# Reading a minibinder interface on a DUF3052 protein

A loop threonine on the DUF3052 domain-containing protein from Micrococcales offers a binder both its backbone and its side chain for hydrogen bonding. The surrounding site is rich in acidic residues, and a helical minibinder of 91 residues is modelled against it.

Target: MEATATAGARALADRLGISDDQIVQEVGWDSDVPEDLRLAIEETTGAPLEDESYTGPVDVCLLWFRAGDGDLTDDCVDALGGLEDDGFVLLVTPNLKHELHVDQADVDDAAKTAGLQPQSSVQIDDVWLATKLGRPTRRRG

Starting binder: GLSRKELRALYRRAHAEIKQRPSFIRLVARLEERRNRILAPKYEKYRKEYGPKEAQKRKQKAKRRLRKVDRRILVEVLPPLAKELIREILQ

Here is the predicted structure of the unmutated complex.
């Protein structure tokens, strides 16, 4: 591999719950994304990210979303479609320094409407904020 | 039976092999060409109205939306082919 992720990016991937042998599907990629996190995720899982055409099992859906990308609730619902029972969505949105920023209130509303539970948020870099969206707590039997 | 890890490896292999097929490469190329045909006049309209910097932003937004449409076409094609390849590998 000709490029490697920084130690900081690897530590971030670990903190976000990325682990060995996970399948990570990437949705919404464009040239504005921070490549260091993507490299760190691939190094941690040991495999390339799957693109939007992948239809097998998904452990993590890495979803890049900016203001104007359409309906965030719909994208969250779509991400659930291939997601394993113990999987999660990693939603990455621009913060206030970016003109296409996404308000966290809108993230919370869209995620909950789609049936996902916001769990934690971490700044990836100066612009991009990652929000971990988990499946709801299992119903009591 | 196959472990969860082994089954996932088969799905990844099957998708990788399908994506190397000339018919799949042609489908992707046709979808990209269709997107470009839609985007070129949109870019020109935006460039005249807003200038090139704003036009590029609006073009990128439209491009991301068109890729969502193309994804839905691709997810119709891949699952049956992947299942067939997995079945052949397991024989």
């Amino acid at each position: 591999m000709e490029a490697t992720a920084t130690a900081g990016a690897r530590a971030l991937a670990d903190r976000l719950g990325i682990s060995d042998d996970q399948i990570v599907q990437e949705v919404g990629w464009d040239s504005d994304v921070p490549e260091d996190l993507r490299l760190a995720i691939e190094e941690t899982t040991g495999a390339p990210l799957e693109d939007e055409s992948y239809t097998g099992p998904v452990d993590v859906c890495l979803l890049w979303f900016r203001a104007g990308d359409g309906d965030l609730t719909d994208d969250c619902v779509d991400a659930l479609g291939g997601l394993e029972d113990d999987g999660f969505v990693l939603l990455v949105t621009p913060n206030l320094k970016h003109e296409l920023h996404v308000d966290q209130a809108d993230v919370d509303d869209a995620a909950k409407t789609a049936g996902l539970q916001p769990q934690s948020s971490v700044q990836i870099d100066d612009v991009w904020l990652a929000t971990k969206l988990g499946r709801p707590t299992r119903r009591r039997g | 039976g196959l472990s969860r890890k082994e089954l996932r490896a088969l799905y990844r292999r099957a998708h990788a092999e399908i994506k190397q097929r000339p018919s799949f490469i042609r489908l992707v190329a046709r979808l990209e060409e269709r997107r470009n045909r839609i985007l070129a006049p949109k870019y020109e309209k935006y460039r005249k109205e807003y200038g090139p910097k704003e036009a590029q932003k609006r073009k990128q937004k439209a491009k991301r939306r068109l890729r969502k449409v193309d994804r839905r076409i691709l997810v119709e094609v891949l699952p049956p082919l992947a299942k067939e390849l997995i079945r052949e590998i397991l024989q």

All structures and binding effects here are computed, and only experiments could confirm them. Each trial makes one or more swaps in the baseline, the best design so far.

## The central loop and its acidic surroundings

Trial 1. Binder K19, in helix 1, forms a salt bridge with target D51 and a hydrogen bond with S53. Is K19→Y worth making?

Prediction: Probably not; binding is expected to fall. The variant cannot be placed reliably, so its contacts are unknown. Losing the charge that pairs with target D51 is a plausible cause.

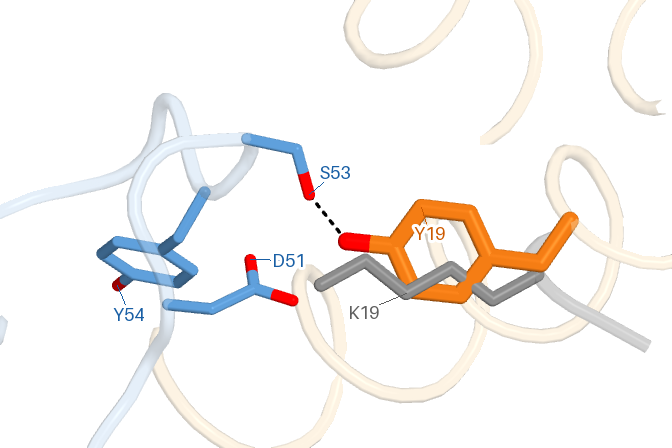
K19→Y beside target D51, S53 and Y54, with the old side chain gray, the new one orange and target residues blue. Dashes in these pictures mark polar contacts in a single prediction; some don't hold up in repeat predictions, and the text doesn't count them.

Trial 2. Binder R8, in helix 1, rests on target I23 and pairs with D59 and E84. Does R8→K make a better binder?

Prediction: Yes, a far better one in the model, and it becomes the baseline. K8 keeps target I23 and D59, gives up E84 and adds packing against P57, while binder R64 settles against target D30. The slimmer lysine may fit this partly nonpolar spot better while still supplying a charge.

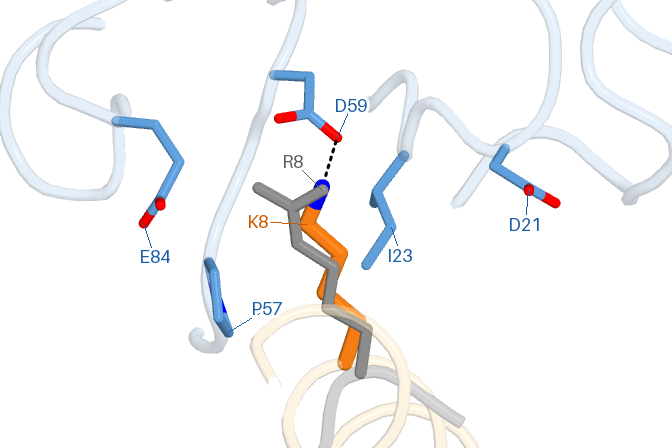
R8→K among target I23, P57, D59 and E84.

Trial 3. Binder R72, in helix 3, only grazes target D78 in this baseline. Does R72→L leave binding intact?

Prediction: No, it severely impairs computed binding. L72 finds no lasting partner. Binder L78 gains contact with target T55, but binder R64 loses its packing on target D30, and binder R65 its hydrogen bond to the target G68 backbone. A greasy side chain may be poorly suited beside this acidic surface.

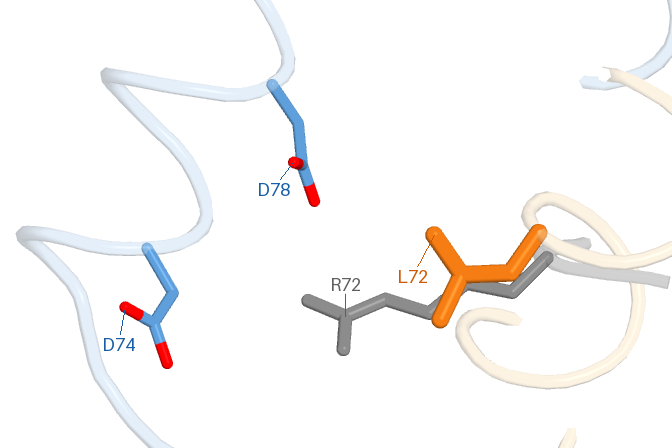
R72→L near target D74 and D78.

Trial 4. In helix 1, binder R12 lies against target I23 and pairs with E50, while binder H15 contacts target Y54 and hydrogen-bonds to T55. Is R12→M + H15→R worthwhile?

Prediction: Probably not; binding is predicted to fall sharply. The binder adopts a different pose, with M12 unengaged and R15 paired with target E42. The old polar contacts may hold helix 1 in register, though neither swap can be blamed alone.

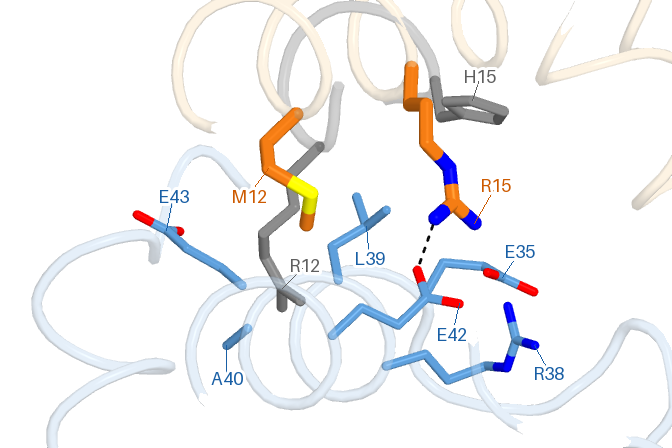
R12→M + H15→R, with the old binder laid onto the new pose, near target R38, L39, E42 and E43.

Trial 5. Binder K61, in helix 3, leans on target loop residue G68. Does the K61→S version outperform the baseline?

Prediction: Yes, its modelled binding is far better, and the swap is carried forward. S61 only brushes target A67, G68 and L100, while binder R65 and K68 gain packing against target D69. A small side chain may let the helix settle onto this loop, outweighing contacts lost at target S53 and T55.

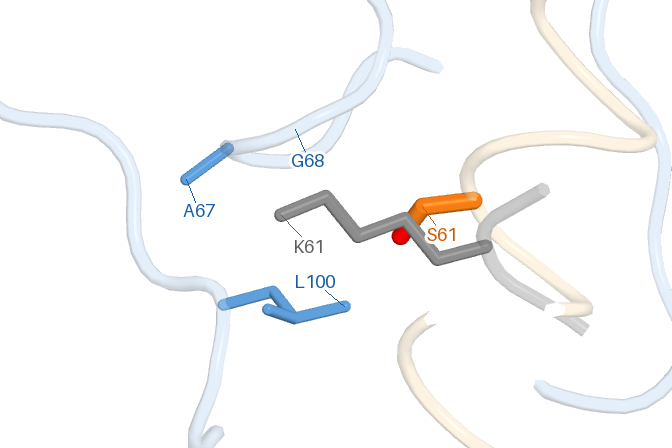
K61→S beside target A67, G68 and L100.

Trial 6. Binder R4, early in helix 1, forms salt bridges with target D59, E84 and D86; binder K8 meets target I23 and D59. Does binding survive R4→E + K8→R intact?

Prediction: No, a large loss is expected. E4 makes no stable contact, while R8 reaches target I23, P57 and D59. The acidic cluster probably repels glutamate, but the pair also undoes the favorable swap of trial 2, so both may contribute.

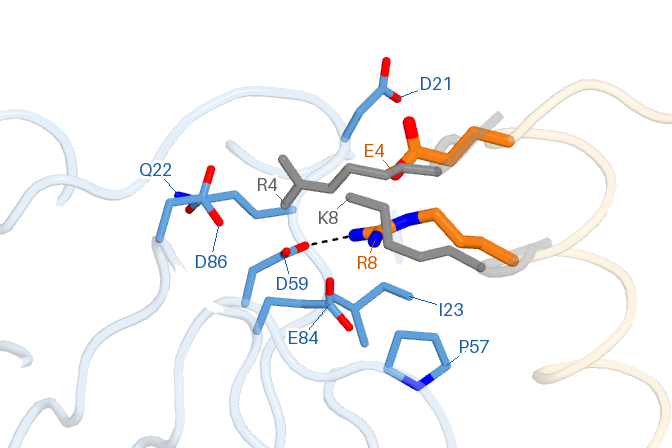
R4→E + K8→R near target I23, P57, D59, E84 and D86.

Trial 7. Binder K57, in helix 3, lies against target E99 and forms a salt bridge with it. Is K57→H worth it?

Prediction: Not for binding; little change is expected, and the baseline stays. H57 scarcely reaches target E99, suggesting that this salt bridge contributes little.

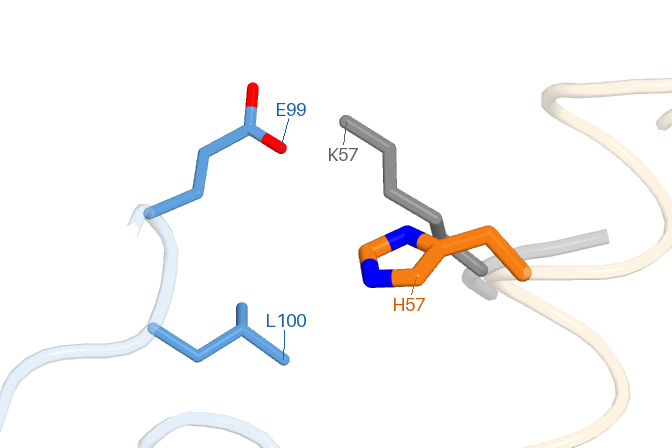
K57→H beside target E99 and L100.

## Packing and polar contacts along the target's loops

Trial 8. Binder A16, in helix 1, has no regular target partner, and binder F24, in helix 2, rests on target S53. Does A16→Q + F24→Q give a better binder?

Prediction: No, a much poorer one by computation. Neither glutamine engages the target steadily. Binder Y11 also loses its packing on target Y54, as does binder K68 on target D69. The original nonpolar residues may support the binder's own fold, but their effects are not separated here.

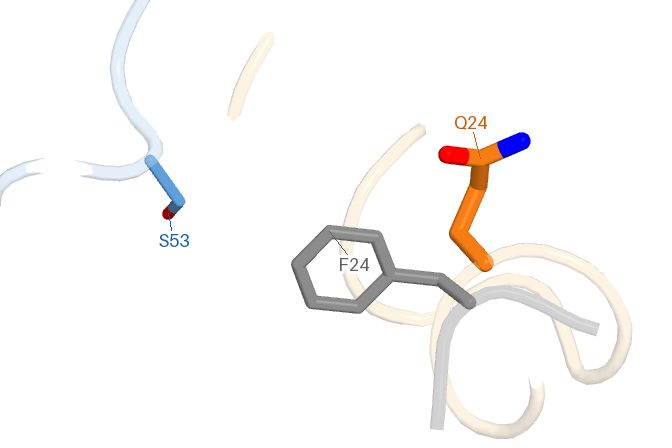
F24→Q beside target S53.

Trial 9. Binder H15 sits against target Y54 and T55, hydrogen-bonding to the threonine's backbone and side chain. Does H15→V preserve binding?

Prediction: No, modelled binding is badly impaired. V15 still touches target Y54, but its side chain cannot form hydrogen bonds, and its contact with T55 disappears. Although contacts shift elsewhere too, this single swap points to the histidine as a polar anchor.

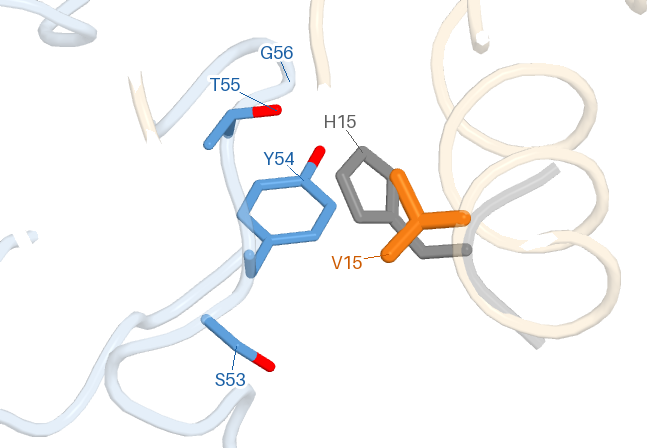
H15→V near target S53, Y54, T55 and G56.

Trial 10. Binder K8 contacts target I23 and D59. Binder R67, in helix 3, hydrogen-bonds to the target W29 backbone and pairs with E52. Would K8→L + R67→T pay off?

Prediction: Probably not; a steep drop in binding is predicted. No dependable pose emerges, so contacts cannot explain the result. Removing positive charges that face an acidic target is a possible cause.

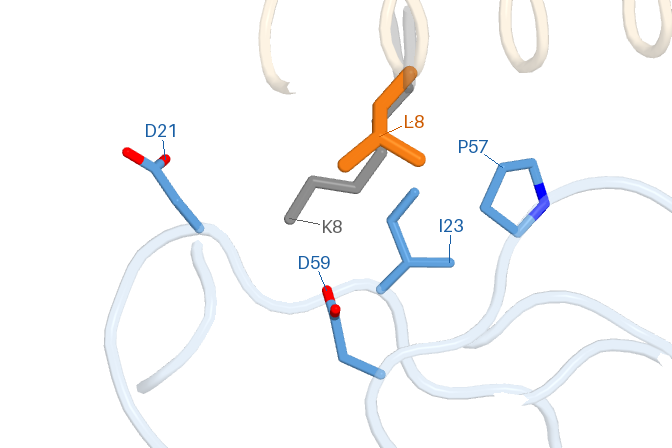
K8→L near target D21, I23, P57 and D59.

Trial 11. Binder R64, in helix 3, forms salt bridges with target D30 and D69 while lying against the like-charged target R66. Is the R64→A version better than the baseline?

Prediction: No, it is expected to bind far more weakly. A64 retains only packing against target D69. Binder K63 picks up a salt bridge with target D30, and binder K57 and Q60 reach target L100, but these apparently cannot replace an arginine spanning both aspartates.

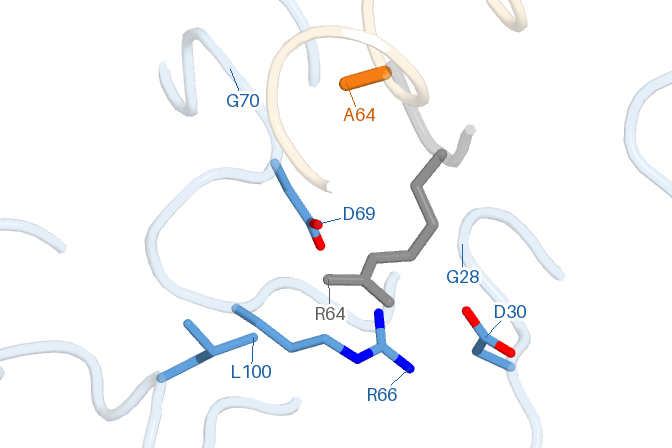
R64→A among target D30, R66 and D69.

Trial 12. Binder F24 touches target S53, and binder L78, in helix 3, touches target S53 and T55. Does F24→W + L78→M leave binding intact?

Prediction: Yes, and predicted binding improves, so both swaps join the baseline. W24 rests on target S53 and M78 on target T55. Binder V75 regains target T55, while binder K68 loses its packing on target D69. The larger ring and flexible methionine may fit this loop more snugly, though neither earns the credit alone.

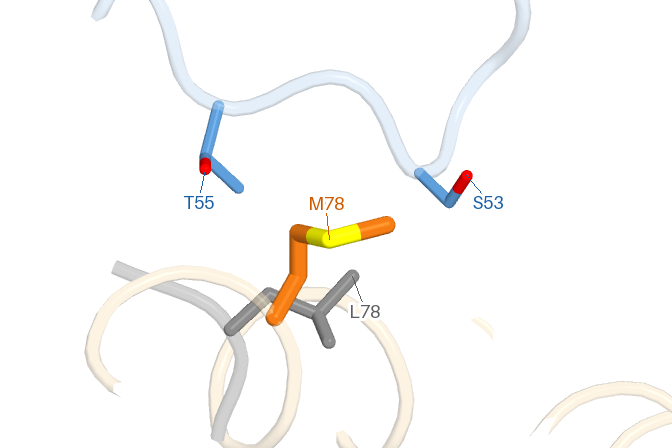
L78→M beside target S53 and T55.

## The charged flanks of helices 1 and 3

Trial 13. Binder R4 pairs with target D59, E84 and D86, and binder P79, in helix 3, lies against target T55. Is R4→H + P79→S worth adopting?

Prediction: Not for binding, which is expected to stay about level; neither swap is kept. H4 hydrogen-bonds to target E84, and S79 still meets target T55. The arginine's salt bridges seem replaceable by a polar contact, unless the swaps offset each other.

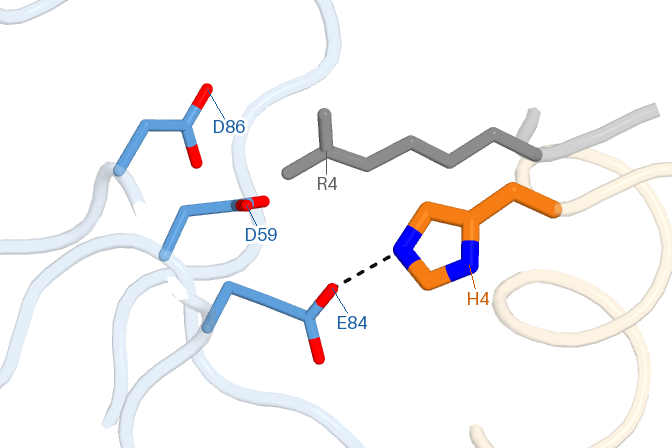
R4→H near target D59, E84 and D86.

Trial 14. Binder K8 lies along target I23, its charged tip paired with D59. Does K8→I improve on the baseline?

Prediction: No, it is computed to be a poorer binder. I8 packs against target I23 and P57 but loses the salt bridge. Binder R4 also releases target D86, and binder Y11 releases target Y54. Packing alone appears insufficient at this position.

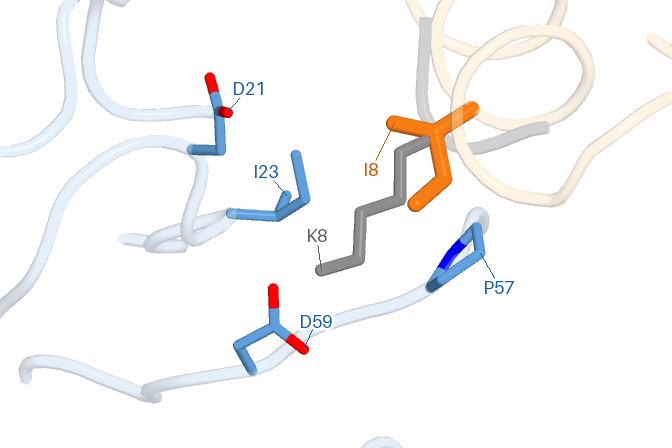
K8→I near target D21, I23, P57 and D59.

Trial 15. In the current baseline, binder R72 forms a salt bridge with target D78. Does binding hold up under R72→N?

Prediction: Yes, it is essentially untouched in the model, and the baseline stands. N72 has no persistent partner, while binder K8 gains a hydrogen bond to the target D21 backbone. Leucine's cost in trial 3 may therefore reflect its nonpolar character more than lost charge, although the baselines differ.

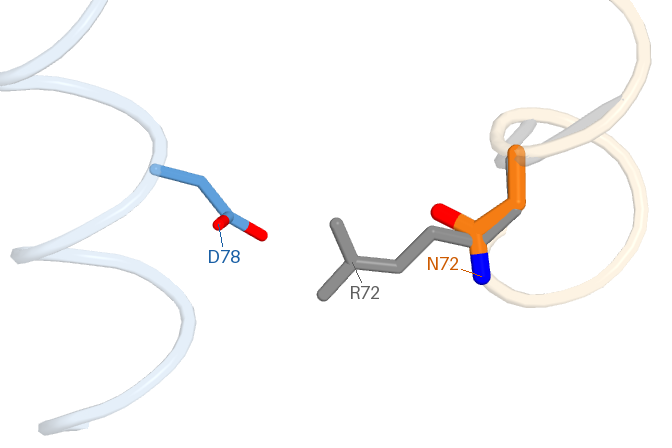
R72→N beside target D78.

Trial 16. Binder R67 donates a hydrogen bond to the backbone of target W29. Is there anything to gain from R67→F?

Prediction: Not in binding; no real change is expected, so arginine stays. F67 lies against target E52, and binder K68 loses its packing on target D75. The ring's new contact may compensate for the missing hydrogen bond.

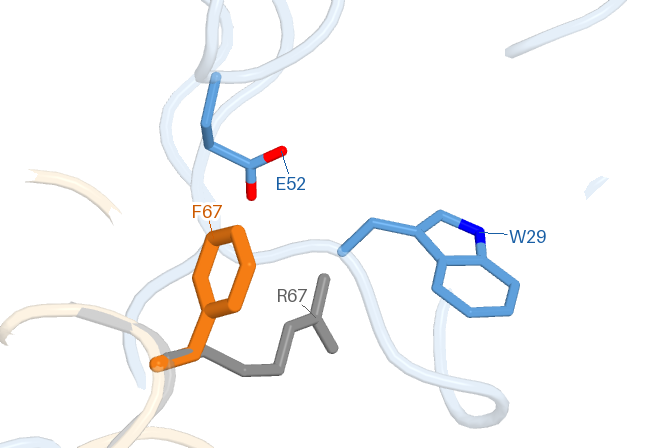
R67→F near target W29 and E52.

Trial 17. Binder K57 is paired with target E99. Is the K57→Y version the better binder?

Prediction: No, the two are modelled as on par, and lysine is retained. Y57 trades the salt bridge for packing against target E99, and binder S61 settles on target G68. As with histidine, a positive charge seems optional here.

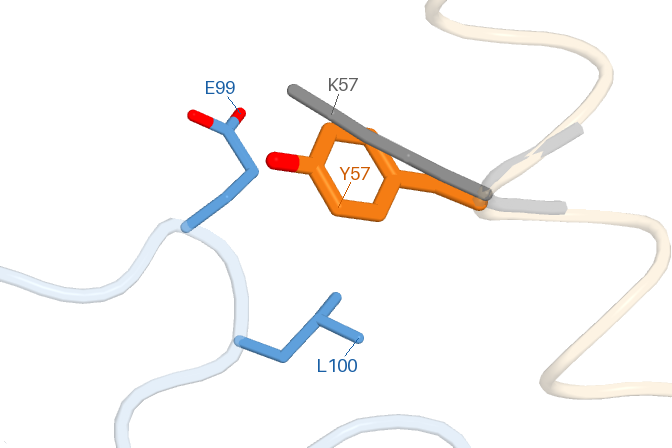
K57→Y beside target E99 and L100.

## The whole interface

The best design overall carries R8→K + F24→W + K61→S + L78→M. Its interface is modelled with confidence, and it is predicted to bind far better than the start.

Final binder: GLSRKELKALYRRAHAEIKQRPSWIRLVARLEERRNRILAPKYEKYRKEYGPKEAQKRKQSAKRRLRKVDRRILVEVMPPLAKELIREILQ

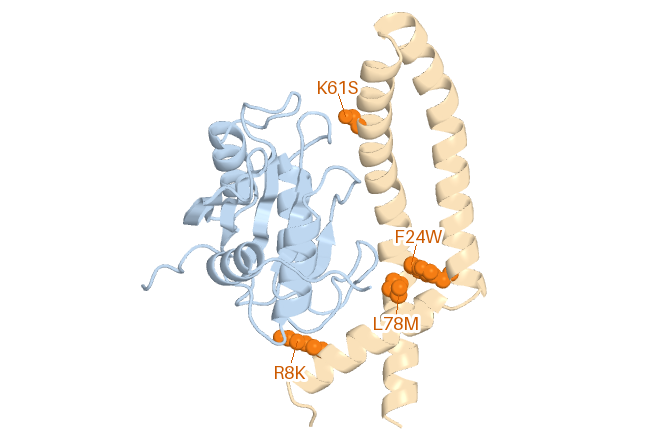
The final complex, with the target pale blue, the binder pale orange and side chains that differ from the start as orange spheres.

The predictions favor a positively charged binder face anchored by H15, which hydrogen-bonds to target T55, and R64, which spans target D30 and D69. At binder position 8, they prefer lysine to arginine or isoleucine, probably for its combination of slim shape and charge. Binder K19 is worth keeping opposite target D51. A small serine is favored at binder position 61, as is the nonpolar pair W24 and M78 against target S53 and T55.

Binder positions 57 and 67 appear more forgiving, and position 72 accepts arginine or polar asparagine. The predictions argue against leucine there, and against stripping the polar groups from binder positions 8, 15 and 64. With less certainty, because the swaps come in pairs, they also discourage an acid at binder position 4, methionine at 12 and glutamines at 16 and 24.